# Stepwise redesign of a minibinder against a DinB-like domain-containing protein from Truepera

The target was a DinB-like domain-containing protein from Truepera, and the sequence used may be one domain of it.

Target sequence: MNLRDTTLRQTLEKLLRGEGAHVSLLGALEGLPPEWRTHRPPGLHSIWQLLEHVRIAQHDLLHYTVDPAWRSPEWPGGYWPENRSDLPESAWQAALEGYARDLEAFVALVRDPTCDLVAPLPHHPEHTPLRQVLLAADHTAYHAGQIVDLRRMLGDWPPKRRSRS

Starting binder sequence: DDDDDDLVNGQLKRLVEGMSYEERLEELLSVIRMYMRFINILRDKLAATDDEKERERYEKLIKKLWKRMYKRMKIIMGEEVATAALKELQ

Here is the predicted structure of the unmutated complex.
Amino acid sequence: MNLRDTTLRQTLEKLLRGEGAHVSLLGALEGLPPEWRTHRPPGLHSIWQLLEHVRIAQHDLLHYTVDPAWRSPEWPGGYWPENRSDLPESAWQAALEGYARDLEAFVALVRDPTCDLVAPLPHHPEHTPLRQVLLAADHTAYHAGQIVDLRRMLGDWPPKRRSRS
Amino acid sequence: DDDDDDLVNGQLKRLVEGMSYEERLEELLSVIRMYMRFINILRDKLAATDDEKERERYEKLIKKLWKRMYKRMKIIMGEEVATAALKELQ
């Protein structure tokens, strides 16, 4: 793998991780009080719905790319969870863990020199792996911005340092 | 789908006209590497299931990928080389 390919792949990895110009998804969730996870302003999704939506969409983009037998969820219902006023901690943690696991799988794909990022996918020749990576990063950044705005509406942004109470 | 594949092949035909033999060989190997990656994933899925509907589906997907790969190999290196390569890969 030459320097150009290495530079491209390192840049894509940073973008996937939210190491660009804006806060990452995990940064947007930093210090979020659990009681605000399911607060749903009129006409908007809750932070829980946004987190799980990001997880579902990234999972779909990943498997659409790497699994030639993958069947995407039905739009829109399969991409959006119900809001739950009594959301268990385990559901919140599973969403975070699932997001992180799929992110690392996407990064592994980007790092794999045998994956031609600009070649049409054999099972979906209208798309390239590069397109899938860029869309995953783009979509995650979009919803991270929505999460920050919801926290601002709640008076909860930026997160407070624990040692300052 | 078949329309998207035809568009890709049309673009490939134009690109190949400007390639040296070495460039075409590199393109051929890249196509083989990508297609065999996904064919092998499907073969593993086929071997792992006894469900008749899933087996039929995976076999159909595998055949589709072989057909697409063959078309690209023909464009890059011609029918004689593509046919020989296909036999060796199977």
């Amino acid at each position: 793998m030459n320097l150009r390919d290495t530079t491209l792949r390192q840049t894509l990895e940073k973008l996937l991780r939210g190491e660009g110009a804006h806060v990452s998804l995990l940064g947007a969730l930093e210090g979020l009080p659990p009681e605000w996870r399911t607060h749903r302003p009129p006409g908007l999704h809750s932070i829980w719905q946004l987190l799980e939506h990001v997880r579902i969409a990234q999972h779909d983009l990943l498997h659409y790319t790497v699994d030639p037998a993958w069947r995407s969820p039905e739009w829109p219902g399969g991409y959006w969870p119900e809001n739950r006023s009594d959301l268990p901690e385990s559901a919140w943690q599973a969403a975070l863990e699932g997001y992180a696991r799929d992110l690392e799988a996407f990064v592994a794909l980007v790092r794999d020199p045998t994956c031609d990022l600009v070649a049409p996918l054999p099972h979906h020749p209208e798309h390239t792996p590069l397109r899938q990576v860029l869309l995953a990063a783009d979509h995650t950044a979009y919803h991270a911005g929505q999460i920050v705005d919801l926290r601002r509406m709640l008076g909860d942004w930026p997160p407070k340092r624990r040692s300052r109470s | 789908d078949d329309d998207d594949d035809d568009l890709v092949n049309g673009q490939l035909k134009r690109l190949v006209e400007g390639m040296s033999y070495e460039e075409r060989l590199e393109e051929l190997l890249s196509v083989i590497r990508m297609y065999m990656r996904f064919i092998n994933i499907l073969r593993d899925k086929l071997a792992a299931t006894d469900d008749e509907k899933e087996r039929e589906r995976y076999e159909k997907l595998i055949k589709k990928l072989w057909k697409r790969m063959y078309k690209r190999m023909k464009i890059i290196m011609g029918e004689e080389v593509a046919t020989a390569a296909l036999k060796e890969l199977q």

All binding effects and structures described here were computed, not measured in the laboratory.

1. The first step took the starting design as the current lead and made one swap in the binder, R to Y at position 37. For this variant, predicted affinity for the target relative to the current lead fell steeply, so the swap was not kept. Position 37 lies in helix 2. There the binder's R37 had formed a salt bridge with the target's D112 and a hydrogen bond to the target's T114. The model could not place Y37 with any confidence, so its new contacts are unknown. Tyrosine is uncharged at neutral pH and cannot replace a salt bridge to an aspartate, which probably accounts for at least part of the drop.

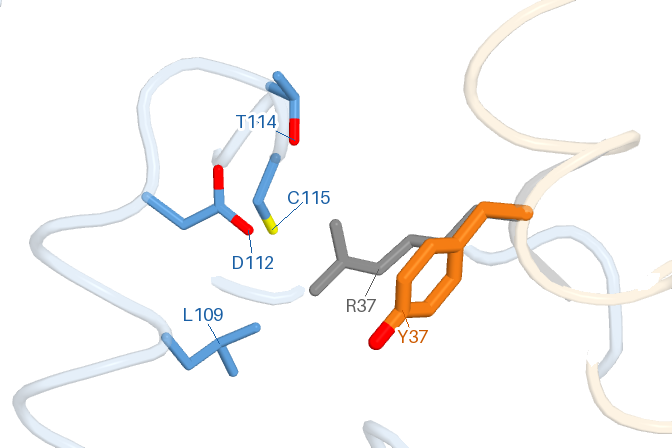
R to Y at position 37, laid onto the earlier design's pose, with the old side chain in gray, the new one in orange and the target's L109, D112, T114 and C115 in blue. Dashes in these pictures mark polar contacts in a single prediction; some don't hold up in repeat predictions, and the text doesn't count them.

2. The second step was the swap D to Q at position 1, in the loop at the start of the binder. For predicted binding to the target it was inconsequential, and the current lead stayed as it was. D1 had made only slight contact with the target's P125 and E126. Q1 was modelled with two hydrogen bonds instead, one to the backbone of the target's H123 and one to the target's H124. The contacts do not explain why these additions brought no predicted benefit.

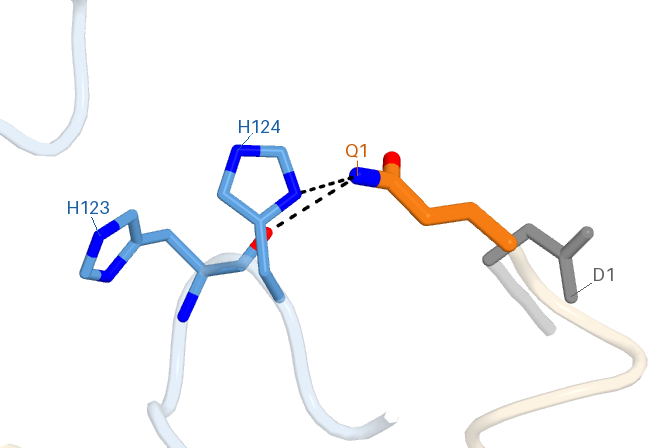
D to Q at position 1, with the target's H123 and H124.

3. The third step was the swap R to L at position 68, in helix 3. The binding call against the target was a large predicted loss, and the swap was dropped. R68 had made a hydrogen bond to the backbone of the target's P122 and had rested against the target's P125. L68 kept only a marginal touch on P122. Elsewhere, the binder's S30 lost its hydrogen bond to the target's D116, and M34 lost its contacts with C115 and D116, while L42 gained one with A69. Leucine has no polar group in its side chain to form the missing hydrogen bond, a likely contributor to the loss.

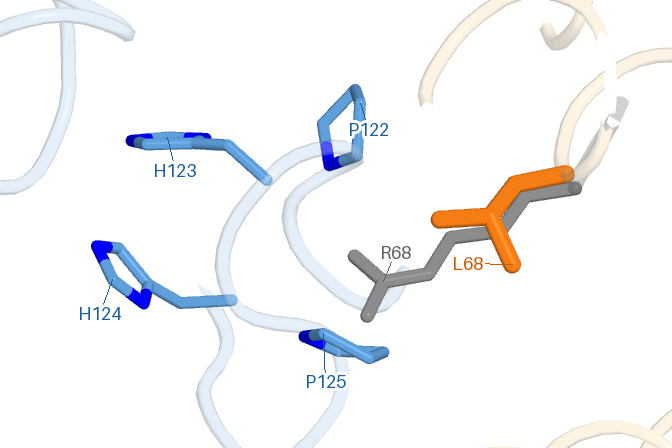
R to L at position 68, with the target's P122, H123, H124 and P125.

4. The fourth step combined three swaps in helix 3: Y to R at position 58, L to I at position 61 and L to I at position 65. Set against the current lead, the variant was predicted to be inferior in binding, and the lead stood. R58 still lay against the target's A69, as Y58 had. I61 kept A69 and added P68. I65 kept P122 but exchanged H123 for P68. In helix 2, R33 lost its contact with T114 and I41 its contact with P68, while K45 moved from A69 onto D67 and M34 reached P129. The contacts had shifted rather than vanished, and nothing here shows which swap was responsible.

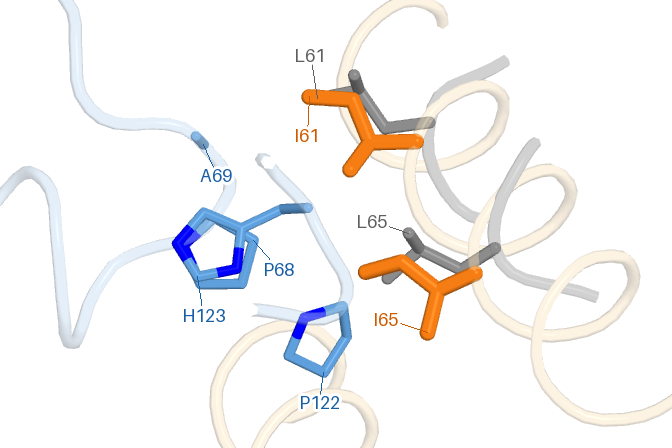
L to I at positions 65 and 61, with the target's P68, A69, P122 and H123.

5. The fifth step also carried three swaps: D to H at position 1, L to M at position 65 and R to W at position 72, the last near the end of helix 3. The sequence containing them was predicted to bound the target far more loosely, and the current lead was retained. H1 held no lasting contact with the target. M65 kept the neighbors of L65, the target's P122 and H123. W72 lay over the target's P120, where R72 had only grazed P125. Meanwhile the binder's D4 lost E126, and M34 lost C115 and D116. Those losses fit a weaker interface, but they cannot be assigned to any one swap.

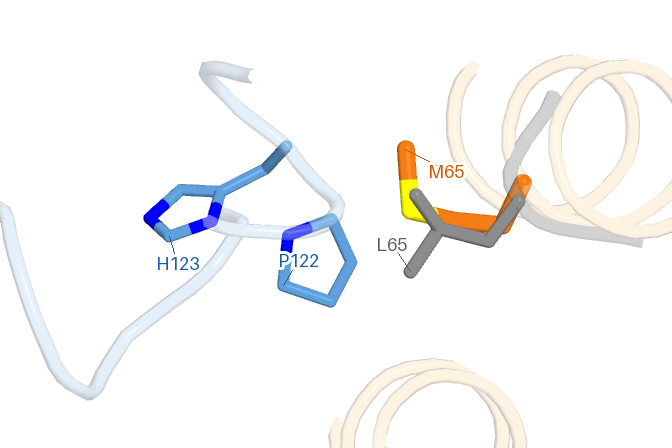
L to M at position 65, with the target's P122 and H123.

6. The sixth step joined Y to A at position 35 and K to R at position 45, both in helix 2, with R to V at position 68 in helix 3. For this variant, predicted affinity relative to the current lead fell sharply, and none of the swaps was carried forward. A35 still touched the target's P122, as Y35 had, but with a much smaller side chain. R45 kept the salt bridge with the target's D67 and lost the contact with A69. V68 met P122 without the hydrogen bond that R68 had made to its backbone. Valine, like the leucine of step 3, cannot form that bond, so position 68 may have contributed, though the three effects were not separated.

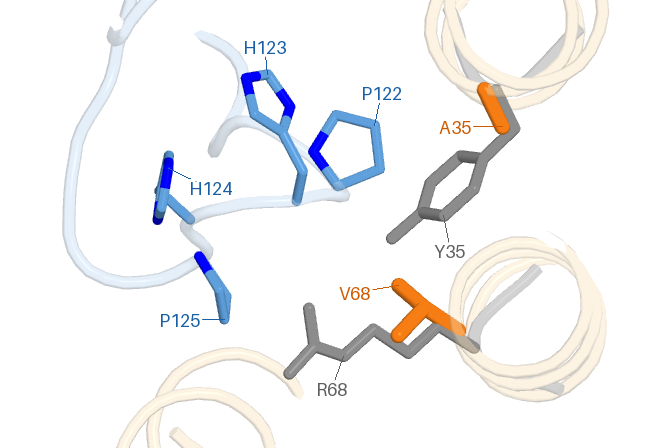
R to V at position 68 and Y to A at position 35, with the target's P122, H123, H124 and P125.

7. The seventh step made the swaps M to L at position 34 in helix 2, and R to E at position 57 and R to Y at position 68 in helix 3. For predicted binding to the target the combination was severely harmful, and the current lead was unchanged. M34 had touched the target's C115, D116 and P122, whereas L34 touched P122 alone. R57 had sat close to the target's R71, a like charge, while making a hydrogen bond to the backbone of A69. E57 formed a salt bridge with R71 but gave up A69. Y68 kept P125 and lost the hydrogen bond to P122. The salt bridges of the binder's R37 with D112 also disappeared, so the better charge match at R71 evidently did not make up for the rest.

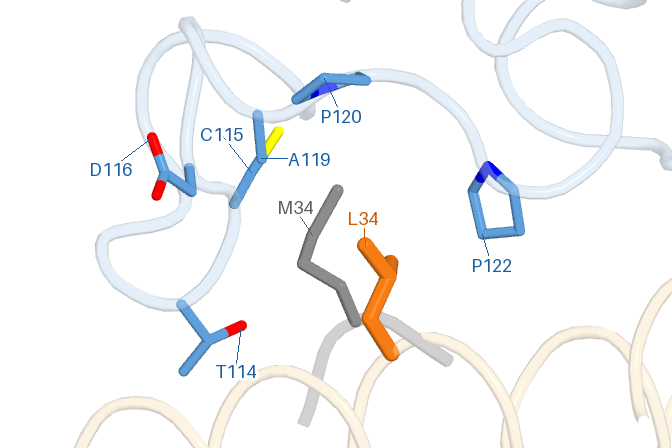
M to L at position 34, with the target's T114, C115, D116, A119, P120 and P122.

8. The eighth step was a single swap, I to W at position 41 in the middle of helix 2. The binding call against the target was a predicted loss, and the current lead held. I41 had rested on the target's P68, and W41 covered both P68 and D67. At the same time the binder's K45 lost its salt bridge with D67 and its contact with A69, and R33 lost T114. Tryptophan is far larger than isoleucine, and its bulk may have disturbed the neighboring K45.

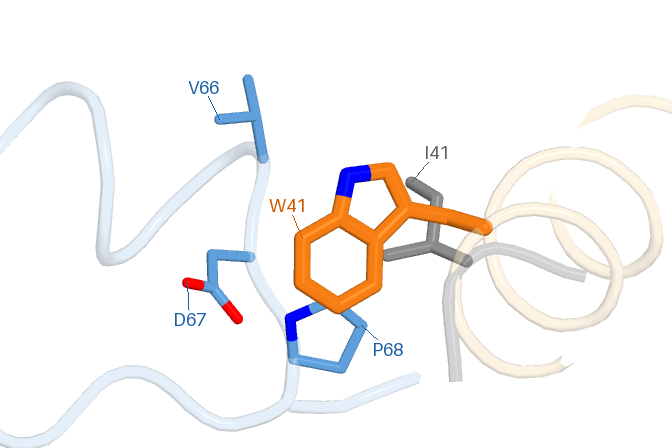
I to W at position 41, with the target's V66, D67 and P68.

9. The ninth step brought together Y to N at position 35, F to L at position 38 and R to Q at position 68. Compared with the current lead, the variant's predicted binding was found to be far inferior, and the swaps were discarded. N35 still met the target's P122. L38 kept P68, P122 and H123 but lost V66, which F38 had also covered. Q68 retained the hydrogen bond to the backbone of P122, though its contact moved from P125 to P122 itself. That hydrogen bond was therefore not enough to rescue this combination. The smaller, non-aromatic side chain at position 38 is one possible cause among three.

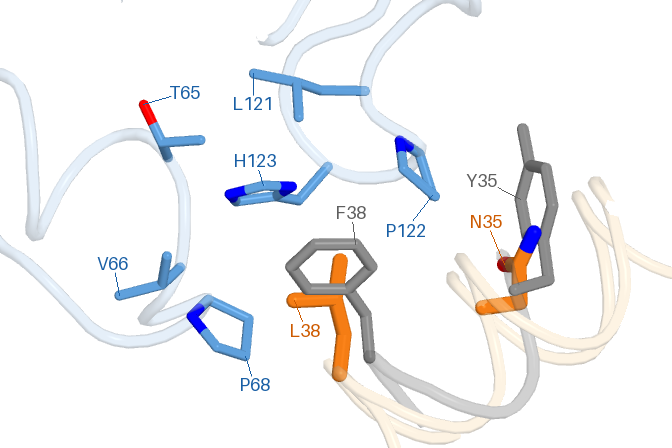
F to L at position 38 and Y to N at position 35, with the target's T65, V66, P68, L121, P122 and H123.

10. The tenth step paired two helix 2 swaps, Y to T at position 35 and F to W at position 38, with R to E at position 57 in helix 3. The sequence containing them was predicted to bind the target much more loosely, and the current lead remained. In that lead, Y35 lay on the target's P122, F38 spanned V66, P68, P122 and H123, and R57 engaged A69 and R71. None of the three replacements could be placed reliably in the model, so there are no new contacts from which to explain the result.

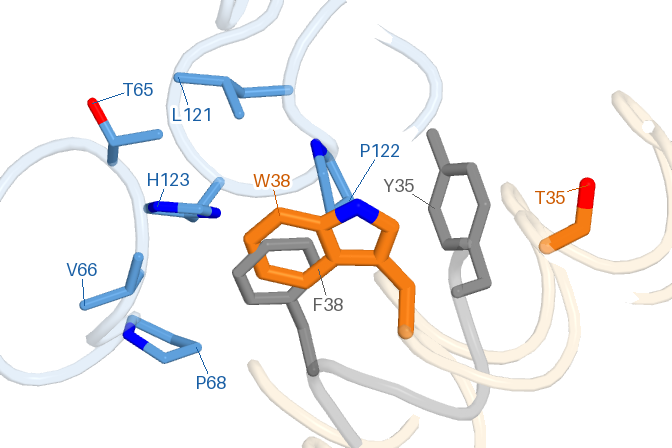
F to W at position 38 and Y to T at position 35, with the target's T65, V66, P68, L121, P122 and H123.

11. The eleventh step returned to position 41 with the swap I to V. For this variant, predicted affinity for the target relative to the current lead rose, and the sequence with V41 became the new lead. V41 kept the contact of I41 with the target's P68, and the binder's F38 gained one with L121. Valine is hydrophobic like isoleucine but slightly smaller, which may suit the space beside P68 better.

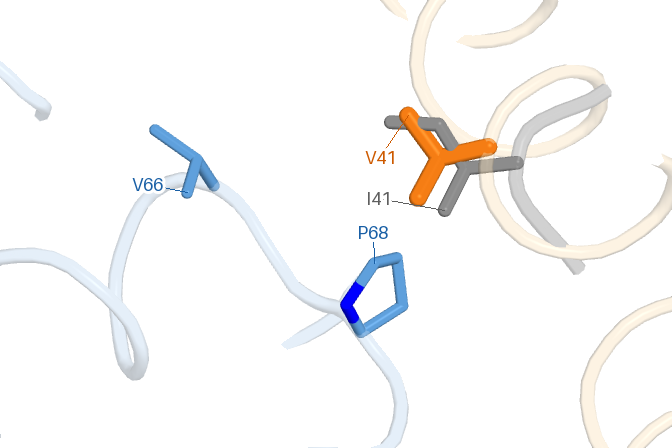
I to V at position 41, with the target's V66 and P68.

12. The twelfth step added three swaps to that lead: D to A at position 4 and Q to E at position 11, both in helix 1, and Y to F at position 35 in helix 2. For predicted binding to the target the combination was beneficial, and all three were carried forward. D4 had rested against the target's E126, a like charge. A4 touched both P125 and E126 without a charge of its own. Neither Q11 nor E11 made a lasting contact with the target. F35 kept the contact of Y35 with P122. Removing the repulsion at E126 is a plausible source of the gain, but the swaps were not tested apart.

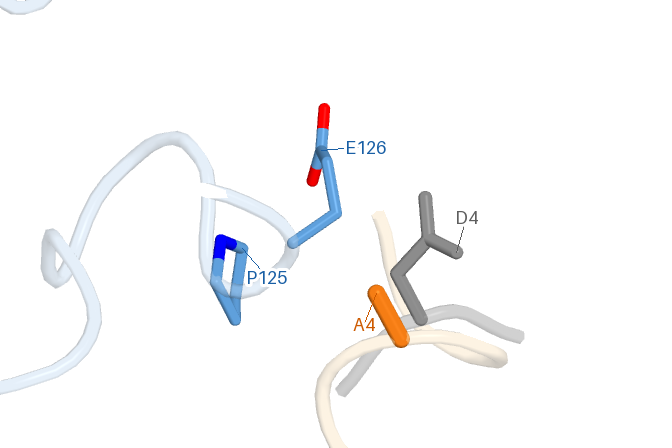
D to A at position 4, with the target's P125 and E126.

13. The thirteenth step was the swap L to N at position 42, in helix 2. The binding call against the target was a large predicted loss, and the current lead was kept. Both L42 and N42 were modelled against the target's P68, so the listed contact did not change. The character of the side chain did: asparagine is polar, and it probably suits a nonpolar proline surface less well than leucine.

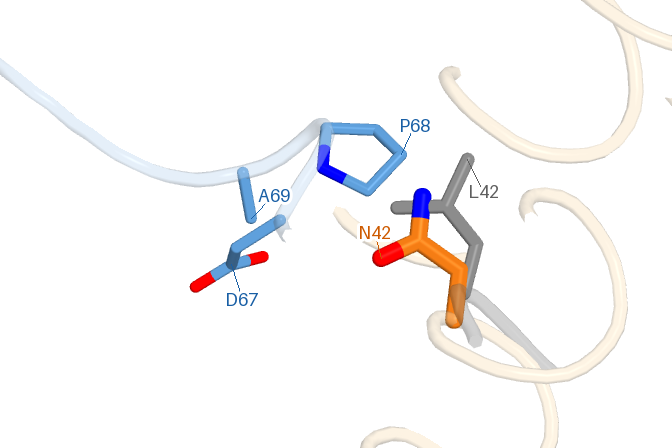
L to N at position 42, with the target's D67, P68 and A69.

14. The fourteenth step revisited position 37 with the swap R to S. Set against the current lead, the variant was predicted to be inferior in binding, and it was not adopted. S37 had no lasting contact with the target, so both the salt bridge to D112 and the hydrogen bond to T114 were gone. The binder's M34 moved from C115 and D116 to L121 and P122, and F38 lost L121. Serine is short and uncharged, and like the tyrosine of step 1 it cannot supply the positive charge that faced D112.

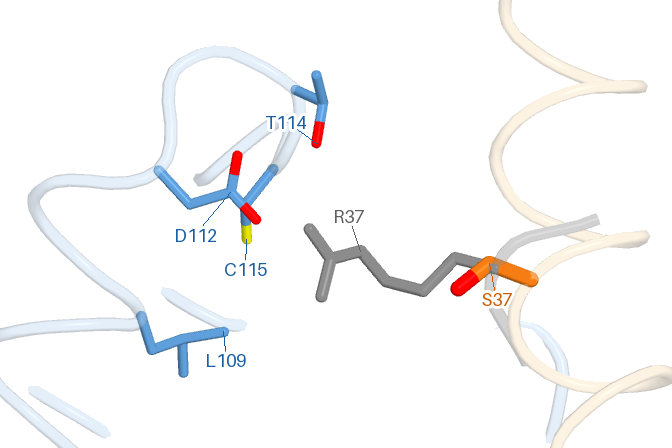
R to S at position 37, with the target's L109, D112, T114 and C115.

15. The fifteenth step was the swap V to L at position 41. The sequence containing it was predicted to bind the target more loosely, and V41 stayed in the lead. Both side chains rested on the target's P68, and no other contact was seen to change. Leucine is larger than valine, so the space here may favor the smaller side chain, although the contacts alone do not show it.

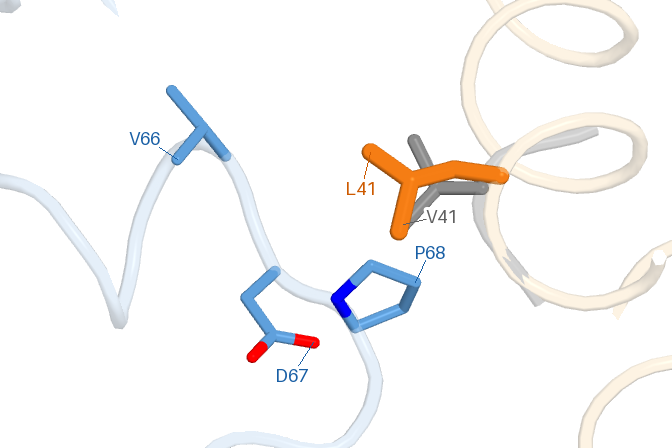
V to L at position 41, with the target's V66, D67 and P68.

16. The sixteenth step was the swap S to A at position 30, in helix 2. For this variant, predicted affinity relative to the current lead stayed level, and the lead was left as it was. Alanine cannot make the side-chain hydrogen bond that S30 had formed with the target's D116, and A30 made no lasting contact. The binder's M34 exchanged C115 and D116 for P122 and P129. Those new contacts may have offset the lost hydrogen bond.

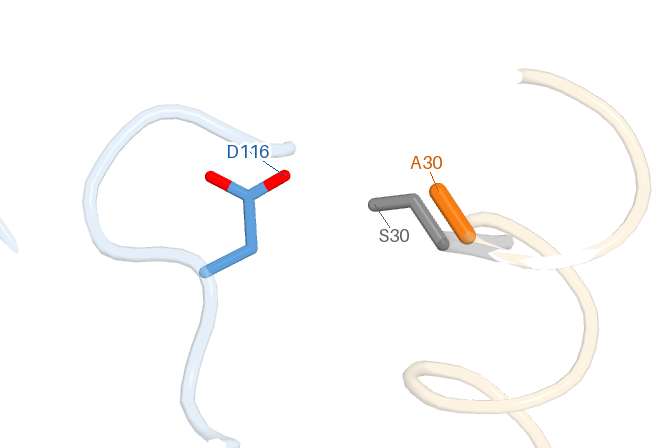
S to A at position 30, with the target's D116.

17. The seventeenth step combined S to H at position 30, V to H at position 41 and L to I at position 61. For predicted binding to the target the combination was harmful, and the current lead was not replaced. H30 did not hold the hydrogen bond to D116. H41 left the target's P68 for D67, and I61 touched P68 as well as A69. The binder's K45 lost A69, while M34 gave up C115 for P122 and P129. Histidine is more polar than valine and may suit P68 poorly, but the share of each swap is unknown.

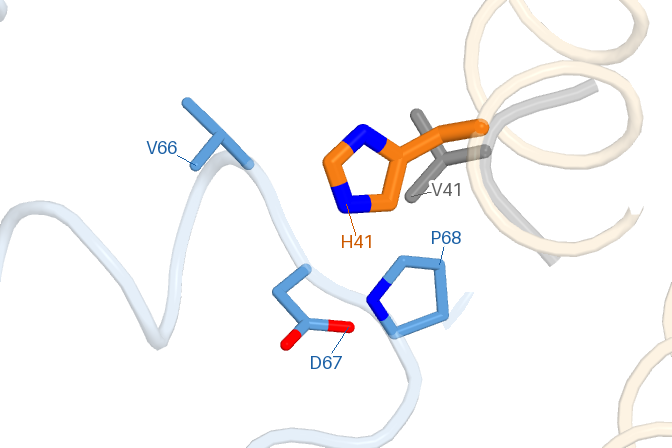
V to H at position 41, with the target's V66, D67 and P68.

The best design overall was therefore the lead set at step 12. It differed from the starting binder by D to A at position 4, Q to E at position 11, Y to F at position 35 and I to V at position 41, and it was predicted to bind the target better than the start.

Final binder sequence: DDDADDLVNGELKRLVEGMSYEERLEELLSVIRMFMRFINVLRDKLAATDDEKERERYEKLIKKLWKRMYKRMKIIMGEEVATAALKELQ

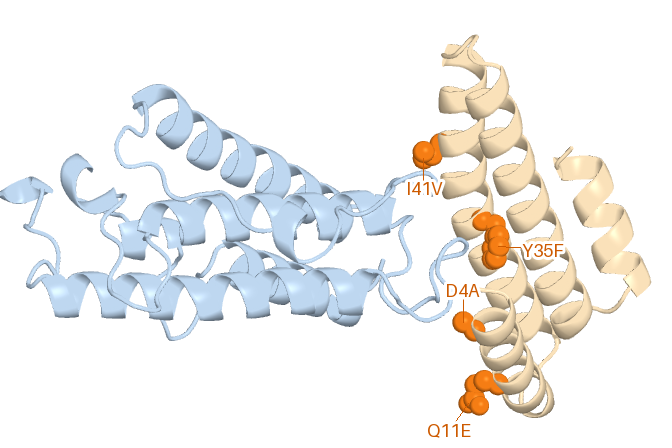
The whole final complex, with the target in pale blue, the binder in pale orange and the side chains that differ from the start as orange spheres.

Taken together, the predictions favor a binder that offers this target a nonpolar strip flanked by well-placed positive charges. The strip lies mainly on helix 2 and faces the target's P68 and P122. At position 41 a small hydrophobic side chain was favored: valine did better than isoleucine or leucine in single swaps, and tryptophan did worse than isoleucine. Position 42 called for leucine rather than polar asparagine. Position 35 appears to want an aromatic side chain, since phenylalanine was part of an improved combination while alanine, asparagine and threonine each appeared in much weaker ones. Phenylalanine at position 38 is best left alone on present evidence, though its replacements were tried only alongside other swaps.

Among the charged positions, the clearest case is 37, where arginine faces the target's D112 and both uncharged replacements were predicted to weaken binding. Arginine at position 68 is also favored. Leucine alone was costly there, and valine, tyrosine and glutamine all occurred in poor combinations. Arginine at position 57 seems worth keeping despite the nearby R71, because glutamate appeared only in combinations that fell sharply. Near the target's E126, an uncharged residue at position 4 is a reasonable choice, but its benefit was never isolated.

What the predictions advise against is bulk at position 41, polarity at position 42 and loss of positive charge at positions 37 and 68. They also caution against counting contacts as proof of a better interface: new hydrogen bonds at position 1 brought no predicted gain, and losing one at position 30 brought no predicted penalty.